The target is an ABM domain-containing protein from Actinomycetes.

Target sequence: MEYLLIRQRFTDYDTWRAAFEELAEVRAAAGMRTVLVSVDAERPEEAVVLFECEDARAMRQHFASDALKEAHRKAGVVPGSNQASVLLPR

Starting nanobody, numbered sequentially rather than by an antibody scheme: QVQLQESGGGLVQAGGSLRLSCAASGFTLSRYGMGWYRQAPGKEREFVAWILSIGIAFYADSVKGRFTISRDNAKNTVYLQMNSLKPEDTAVYYCARKIPGRGDGSKYWGQGTQVTVSS

A model of the two together, with the target as the first chain:
């Protein structure tokens, strides 16, 4: 089991959260489970989301897809703000 | 009461095409993402395609380039255009919408429509 940590900035939380919820079925199909949805306490316009997944490298590629990039843009994700880290449990 | 009714299935030769329809009632389609799943005999139901309320579509790798999901909000209907069909596409196809507030991935499902692709 691996983890994927996503940071991305949004222009409006409610717009971002609605898009996040609509993508639940896409994430489930990719084998992702949401562990935590949060914002950075010092940067409340920055979402910090932790996912559990079986193949974090494949999931990082999913987050790079053109369809997901357009979904993020329409959700108000600031271009260039999306950061992904693969985490391995110790 | 949310209801989903699939139609358009049938028997088709490999390389052929079918268009599935999912008529929705009990909710306003334009507010929701919708999707298609399929289940072959002896297998678990698997993801095929999902379309966001804003029209952006996602596909399983096995169907990319061959299948197109679309929505017609005025008719409260979602479609799956299936081209270049293969025997491996044989399954019961289900339309789905997520049940809100359920963290377990629960969905409303239609009754399904059979697609059979002969070689």
């Amino acid at each position: 089991m691996e983890y994927l940590l996503i940071r991305q900035r949004f222009t409006d939380y409610d717009t971002w959260r609605a898009a996040f919820e609509e993508l639940a079925e896409v994430r489930a199909a990719a084998g992702m489970r949401t562990v935590l949805v949060s914002v950075d306490a010092e940067r409340p316009e920055e979402a910090v989301v932790l996912f559990e997944c079986e193949d974090a490298r494949a999931m990082r590629q999913h987050f790079a897809s053109d369809a997901l990039k357009e979904a993020h843009r329409k959700a108000g994700v600031v271009p260039g703000s999306n950061q992904a880290s693969v985490l391995l449990p110790r | 009461q949310v209801q989903l009714q699939e139609s358009g299935g049938g028997l088709v030769q490999a390389g052929g095409s079918l268009r599935l329809s999912c008529a929705a009632s009990g909710f306003t389609l334009s507010r929701y993402g919708m999707g298609w799943y399929r289940q072959a005999p002896g297998k678990e139901r698997e993801f095929v395609a999902w379309i966001l309320s804003i029209g952006i579509a996602f596909y399983a790798d096995s169907v990319k380039g061959r299948f197109t999901i679309s929505r017609d909000n005025a008719k409260n209907t979602v479609y799956l255009q299936m081209n270049s069909l293969k025997p491996e596409d044989t399954a019961v196809y289900y339309c789905a919408r997520k049940i809100p507030g359920r963290g377990d991935g629960s969905k409303y499902w239609g009754q399904g429509t059979q697609v059979t692709v002969s070689s």

All structures and binding outcomes here are computed predictions, not measurements.

Suppose we introduce Y32K into the binder's CDR1: what happens to binding? It likely improves, and the variant becomes the current lead. Tyrosine and lysine both only graze the target's E22, but the backbone of the neighboring binder residue, G33, gains a hydrogen bond to that glutamate. A positive charge may help the loop settle beside this acidic surface.

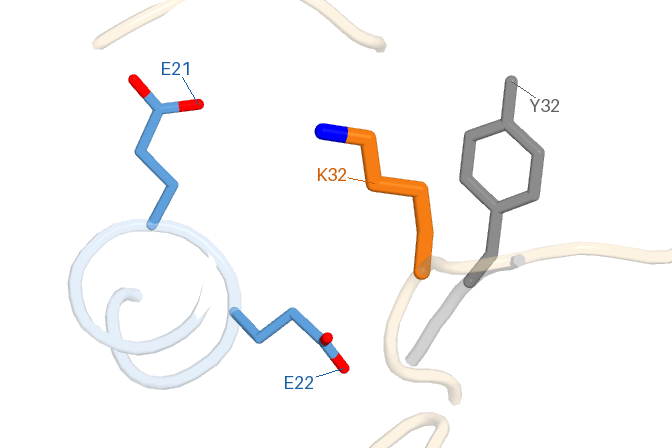
Y32K is shown near target E21 and E22, with the old side chain in gray, the new one in orange and target residues in blue. Only one of the repeated predictions is pictured each time, with dashes for its possible hydrogen bonds; the text counts only contacts that most of the models share.

Would you call W50Y/L52R/S53N, all in CDR2, better, worse or a tie? The prediction is far worse, with no reliable bound structure. In the current lead, W50 lies against target E25 and V26, L52 against E22 and L23, and both W50 and S53 hydrogen-bond to E22. Shrinking the ring and putting a charge beside a target leucine could each hurt, but this round cannot separate the three mutations.

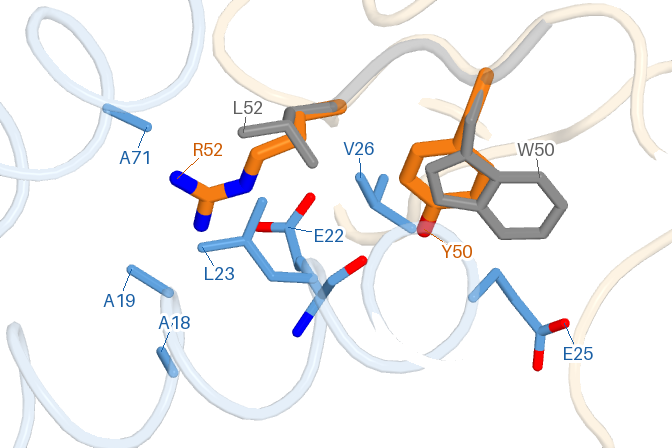
W50Y and L52R are laid onto the earlier pose beside target E22, L23, E25 and V26.

How does S53Y alone affect affinity? It has no discernible predicted effect, so serine stays. S53 hydrogen-bonds to target E22 through both backbone and side chain, whereas tyrosine keeps only the backbone bond. The binder's framework Y37 also loses its hydrogen bond to target E25, so neither lost bond appears essential here.

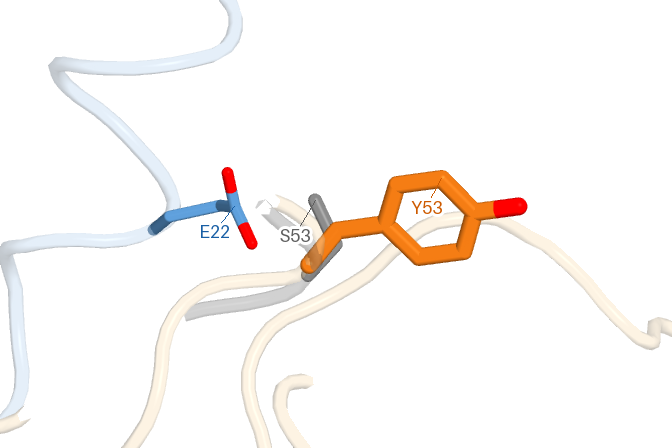
S53Y is shown with target E22.

Is it fair to say that S53H/I56Y/K107R outperforms the current lead? No, it is predicted to fall far short, and it cannot be placed on the target with confidence. In the lead, S53 bonds to target E22, I56 rests on target A67, E70 and A71, and K107 in CDR3 forms a salt bridge with target E25. Tyrosine may be too bulky against those helical alanines, though it is not tested alone.

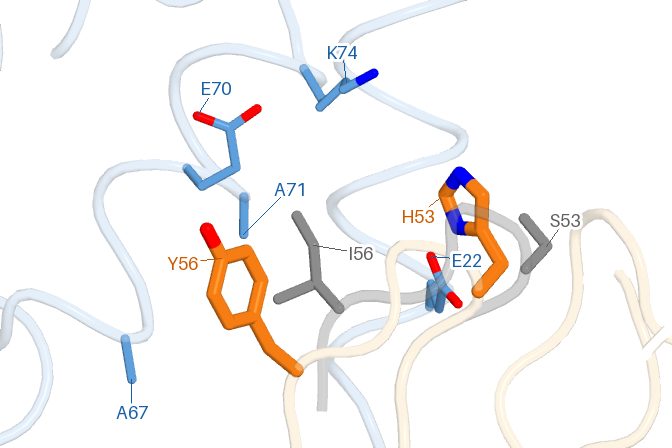
I56Y and S53H appear with target E22, A67, E70 and A71.

Could F58Y weaken the interaction? Yes, it likely weakens it severely, leaving no convincing binding mode. The binder's F58, in CDR2, covers a hydrophobic patch made of target L23, V26, A67 and L68. Tyrosine adds just one hydroxyl, which suggests that the patch lacks either room for that group or a partner to repay the cost of stripping away its water.

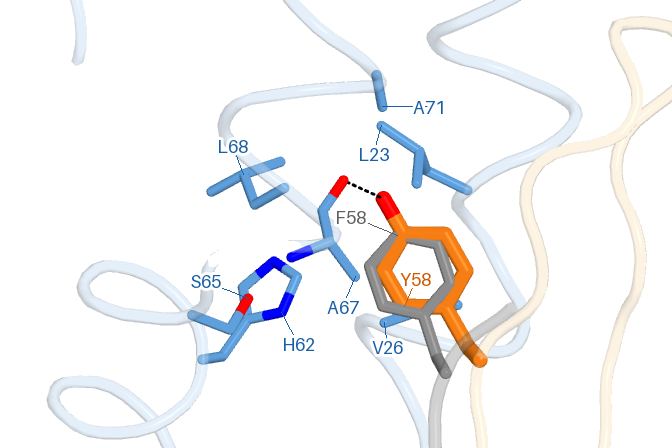
F58Y is shown among target L23, V26, A67 and L68.

What would happen if the binder carried G33L/S53L? Binding would probably weaken sharply, and no dependable complex emerges. Both original residues hydrogen-bond to target E22, G33 through its backbone. Since position 53 has already accepted tyrosine, crowding by leucine at 33 is the likelier cause, although that is an inference.

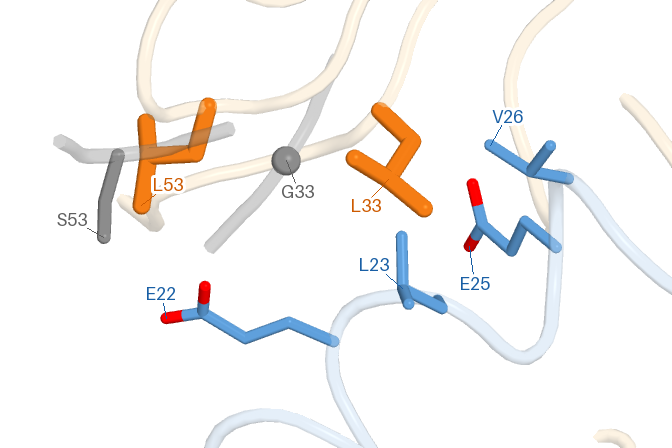
G33L and S53L appear beside target E22, L23, E25 and V26.

Better, worse or level: where does F58T/K98Y/K107N belong? It is computed to be far worse, with its position on the target unresolved. The mutations remove the binder's ring from the hydrophobic patch, along with two CDR3 lysines: K98, which touches target A24, and K107, which pairs with target E25. Lost nonpolar surface and lost charge may both contribute.

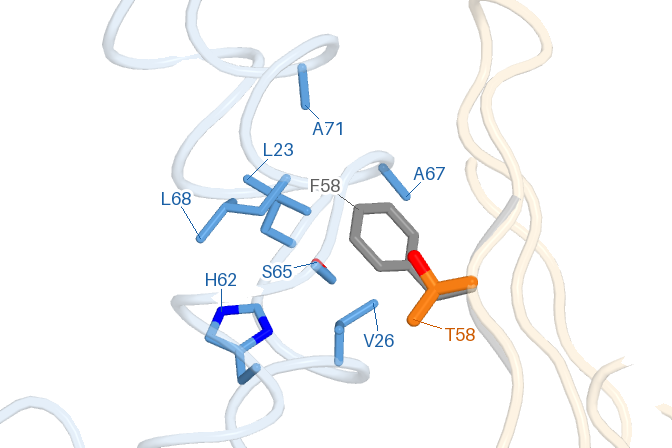
F58T is laid onto the earlier pose among target L23, V26, A67 and L68.

What does L52I/I56L/K107R do to affinity? Predicted affinity drops steeply. I52 still touches target E22 and L23, R107 keeps the salt bridge to E25, and L56 holds E70 and A71 but loses A67. New salt bridges even join binder K98 to target E21 and binder D104 to target R27. These contacts do not explain so large a fall.

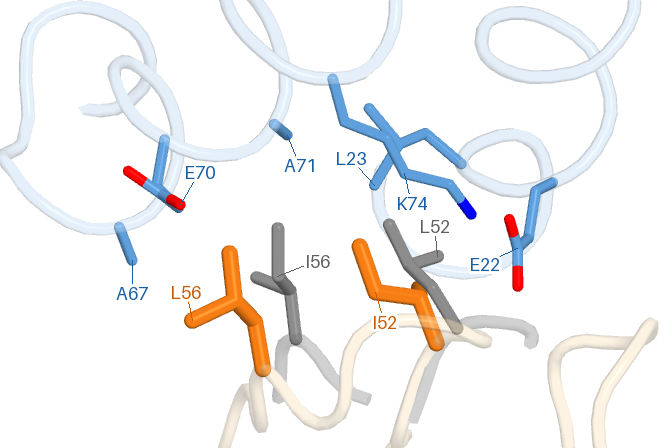
I56L and L52I are shown with target E22, L23, A67, E70 and A71.

Does F58M/G105S beat the current lead? No, it is expected to bind much more weakly, and the modelled complex is unreliable. The binder's G105 only brushes target E25, while F58 sits on the hydrophobic patch. Flexible methionine may replace a flat ring poorly, or CDR3 may need glycine's backbone freedom.

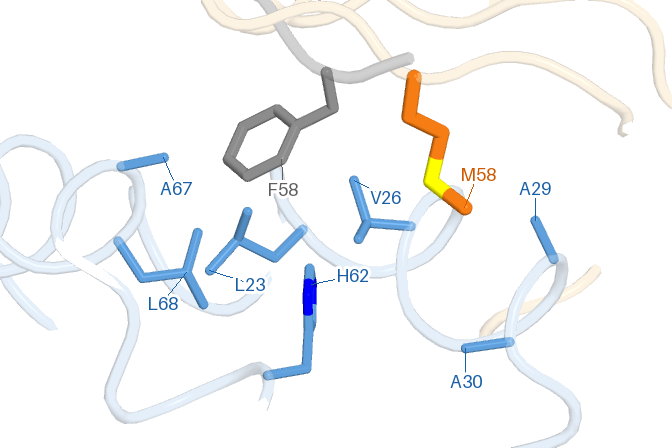
F58M appears among target L23, V26, A67 and L68.

Might I54F/I56V/K98R loosen the binder's hold? That is unlikely: it is predicted to strengthen it, and it becomes the current lead. Where I54 in CDR2 touches only target K74, F54 also reaches A19 and A71 and makes a backbone hydrogen bond to K74. The smaller V56 keeps all of isoleucine's partners. R98 stays against target A24 and adds a salt bridge to E25, which binder Y37 now also leans on. The broader ring and added charge pair plausibly help, but the gain belongs to the three mutations together.

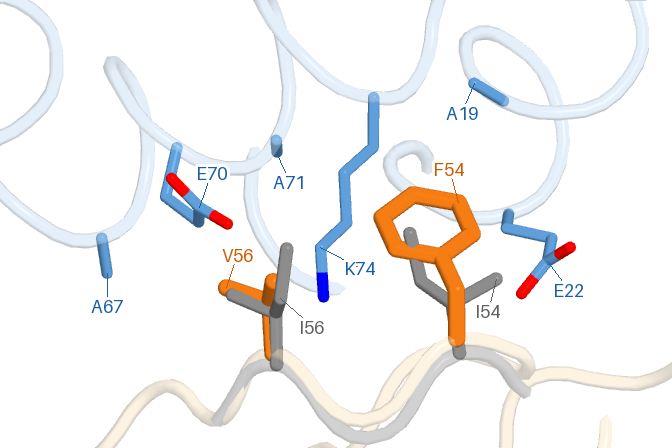
I56V and I54F are shown with target A19, A67, E70, A71 and K74.

Suppose we now make G33P/V56L: how does binding respond? It probably changes little, and the lead stays as it is. Proline has no backbone NH to donate, and it trades glycine's hydrogen bond to target E22 for packing there. L56 again misses target A67. Elsewhere, binder R98 gains a hydrogen bond to the target's E21 backbone, while binder Y37 and F54 let go of target E25 and A19, respectively. Gains and losses may roughly cancel.

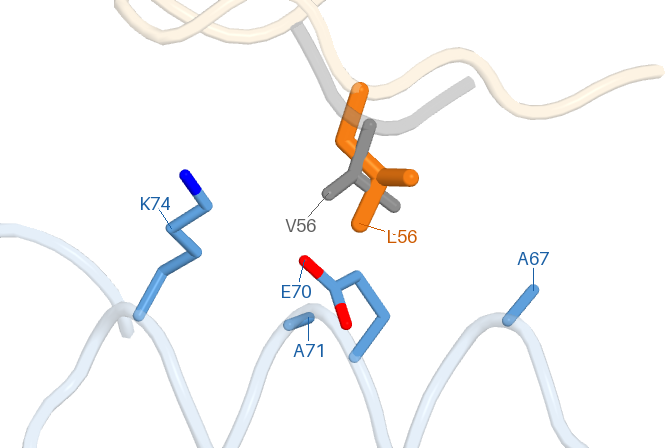
V56L appears beside target A67, E70, A71 and K74.

Is F58I/K107Y a win, a loss or a tie? It is a heavy predicted loss, with no trustworthy bound arrangement. Branched isoleucine may fit target L23, V26, A67 and L68 less well than the ring does, and neutral tyrosine cannot reproduce K107's salt bridge to target E25. Either could account for the result.

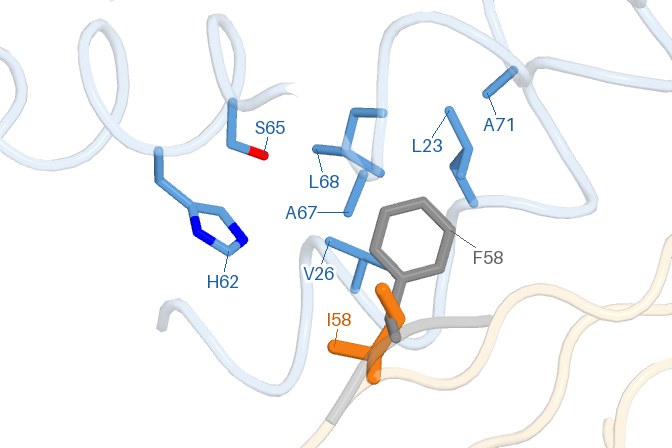
F58I is shown among target L23, V26, A67 and L68.

How would you judge the effect of G33S/K107R on affinity? Computed affinity increases, and both mutations pass into the current lead. In place of glycine's backbone bond, S33 hydrogen-bonds to the backbone of target E22 and nestles against that residue. R107 preserves lysine's packing and salt bridge with target E25. The visible change is at 33, although this round alone cannot assign the credit.

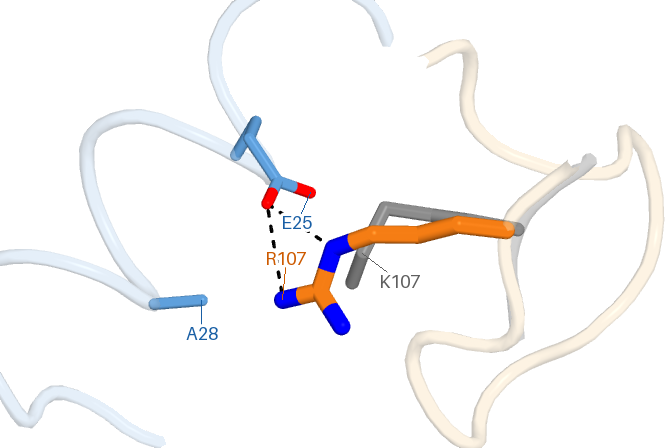
K107R appears with target E25 and A28.

Can we say that S33N/F58M improves on the current lead? No, it is predicted to do far worse, and no clear docking emerges. Asparagine enlarges a binder side chain already touching target E22, while methionine takes the ring off the hydrophobic patch. Both variants containing M58 fare badly, but each carries another mutation.

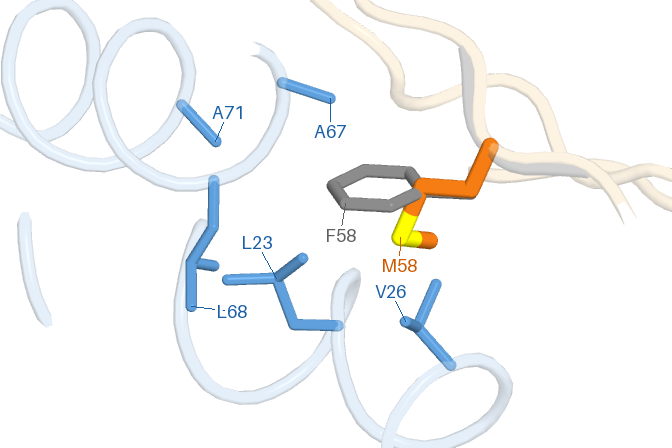
F58M is laid onto the earlier pose near target L23, V26, A67 and L68.

Could S33Q/L52K/F58L cost the binder affinity? Yes, probably a great deal, and its placement becomes uncertain. Glutamine needs more room than serine beside target E22. Lysine at 52 might suit that glutamate, but it replaces a leucine that also meets the nonpolar target L23, and L58 offers the hydrophobic patch less surface than phenylalanine. Any of these may contribute.

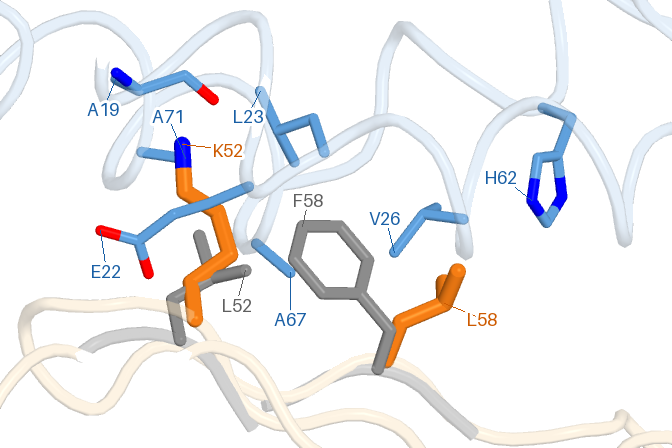
F58L and L52K are laid onto the earlier pose with target E22, L23, V26 and A67.

What if we introduce S33G by itself? Binding would probably weaken, so serine is kept. Glycine recovers its backbone hydrogen bond to target E22 but gives up serine's packing and its bond to the E22 backbone. Because binder R107 remains, this round isolates position 33 and shows that serine itself contributes to the predicted binding.

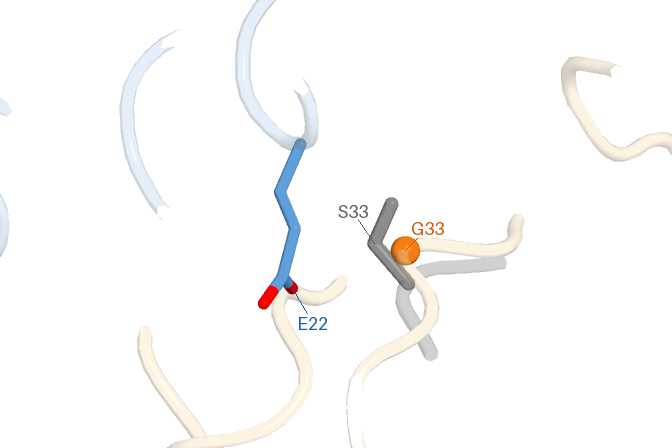
S33G is shown beside target E22.

Which fits S53T/R102Y/R107K: better, worse or even? The prediction is worse, so none of the three is kept. T53 retains both hydrogen bonds to target E22 and adds packing, while Y102 in CDR3 reaches target T34 and V37, where arginine has no steady partner. K107 still pairs with target E25, but binder R98 loses its own salt bridge there. That loss, or the reduced positive charge, may outweigh the added contacts.

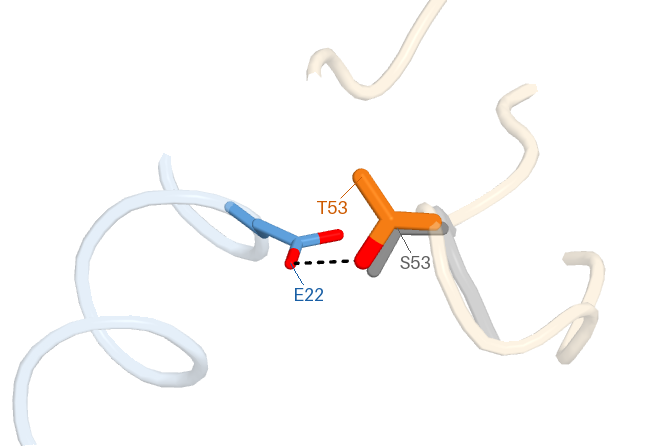
S53T appears with target E22.

What is the effect of S33R on affinity? Modelled affinity falls sharply, and the binder finds no well-defined seat. Arginine might seem a natural partner for target E21, E22 and E25, but the serine it replaces lies close against the E22 backbone. Space probably matters more than charge at this spot.

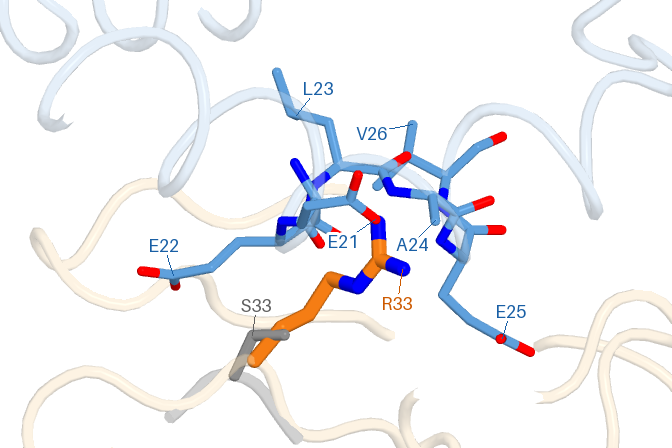
S33R is laid onto the earlier pose along target E21 through V26.

Is it true that S33I/L52I outdoes the current lead? No, it is predicted to trail far behind, without a credible complex. Isoleucine at 33 adds bulk and removes the hydroxyl available to the target's E22 backbone. At 52, it moves the branch point of a side chain lying on target E22 and L23. L52I also features in an earlier steep loss, so neither mutation can be cleared.

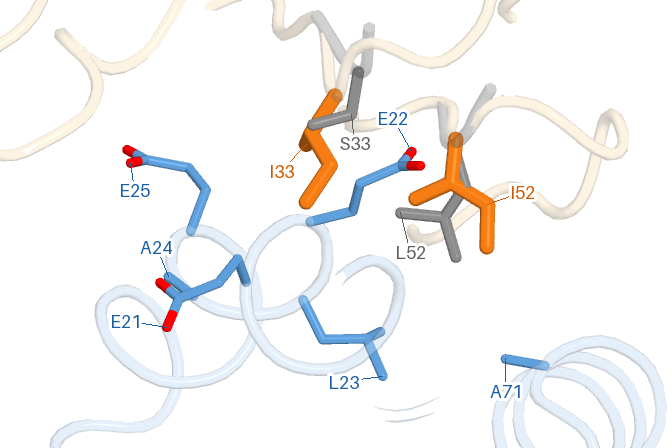
L52I and S33I are laid onto the earlier pose near target E21, E22, L23 and E25.

The best design overall is therefore Y32K/G33S/I54F/I56V/K98R/K107R. It is predicted to bind far better than the starting nanobody, and its interface is modelled with confidence.

Final sequence: QVQLQESGGGLVQAGGSLRLSCAASGFTLSRKSMGWYRQAPGKEREFVAWILSFGVAFYADSVKGRFTISRDNAKNTVYLQMNSLKPEDTAVYYCARRIPGRGDGSRYWGQGTQVTVSS

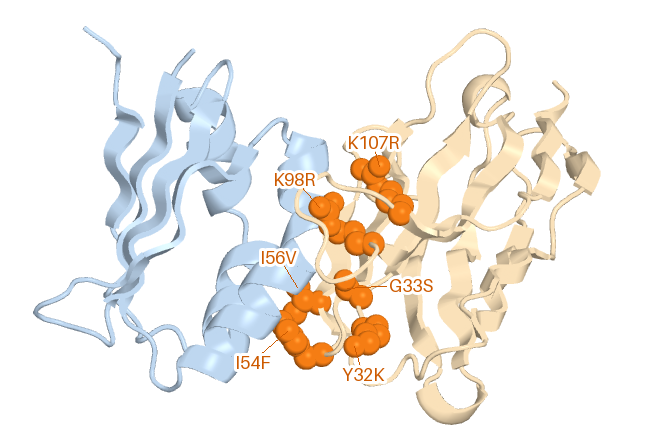
The final complex shows the target in pale blue and the binder in pale orange, with side chains that differ from the start as orange spheres.

So what does this target want from a binder? On the hydrophobic patch of target L23, V26, A67 and L68, the predictions favor phenylalanine at binder position 58. Every variant replacing it fares far worse, though only tyrosine is tested alone. Nearby, they favor an aromatic F54 reaching target A19, A71 and K74 and a compact V56 against A67, E70 and A71, both adopted together with R98. Binder W50 and L52 pack along target E22, L23, E25 and V26, and framework F47, never varied, covers target A29.

Around the target's glutamates, the predictions favor hydrogen bonds and well-placed positive charge. Target E22 takes bonds from binder S33 and S53, with lysine preferred to tyrosine at 32. Position 53 tolerates tyrosine, whereas 33 does best with a small hydroxyl-bearing side chain. Target E25 takes salt bridges from binder R98 and R107 and a hydrogen bond from Y37.

The predictions argue against bulk at 33 and against replacing F58. Less directly, they also discourage altering L52 or stripping positive charge from CDR3, since those changes appear only in combinations. Extra contacts are no guarantee, as variants can add salt bridges or packing and still be predicted to bind more weakly.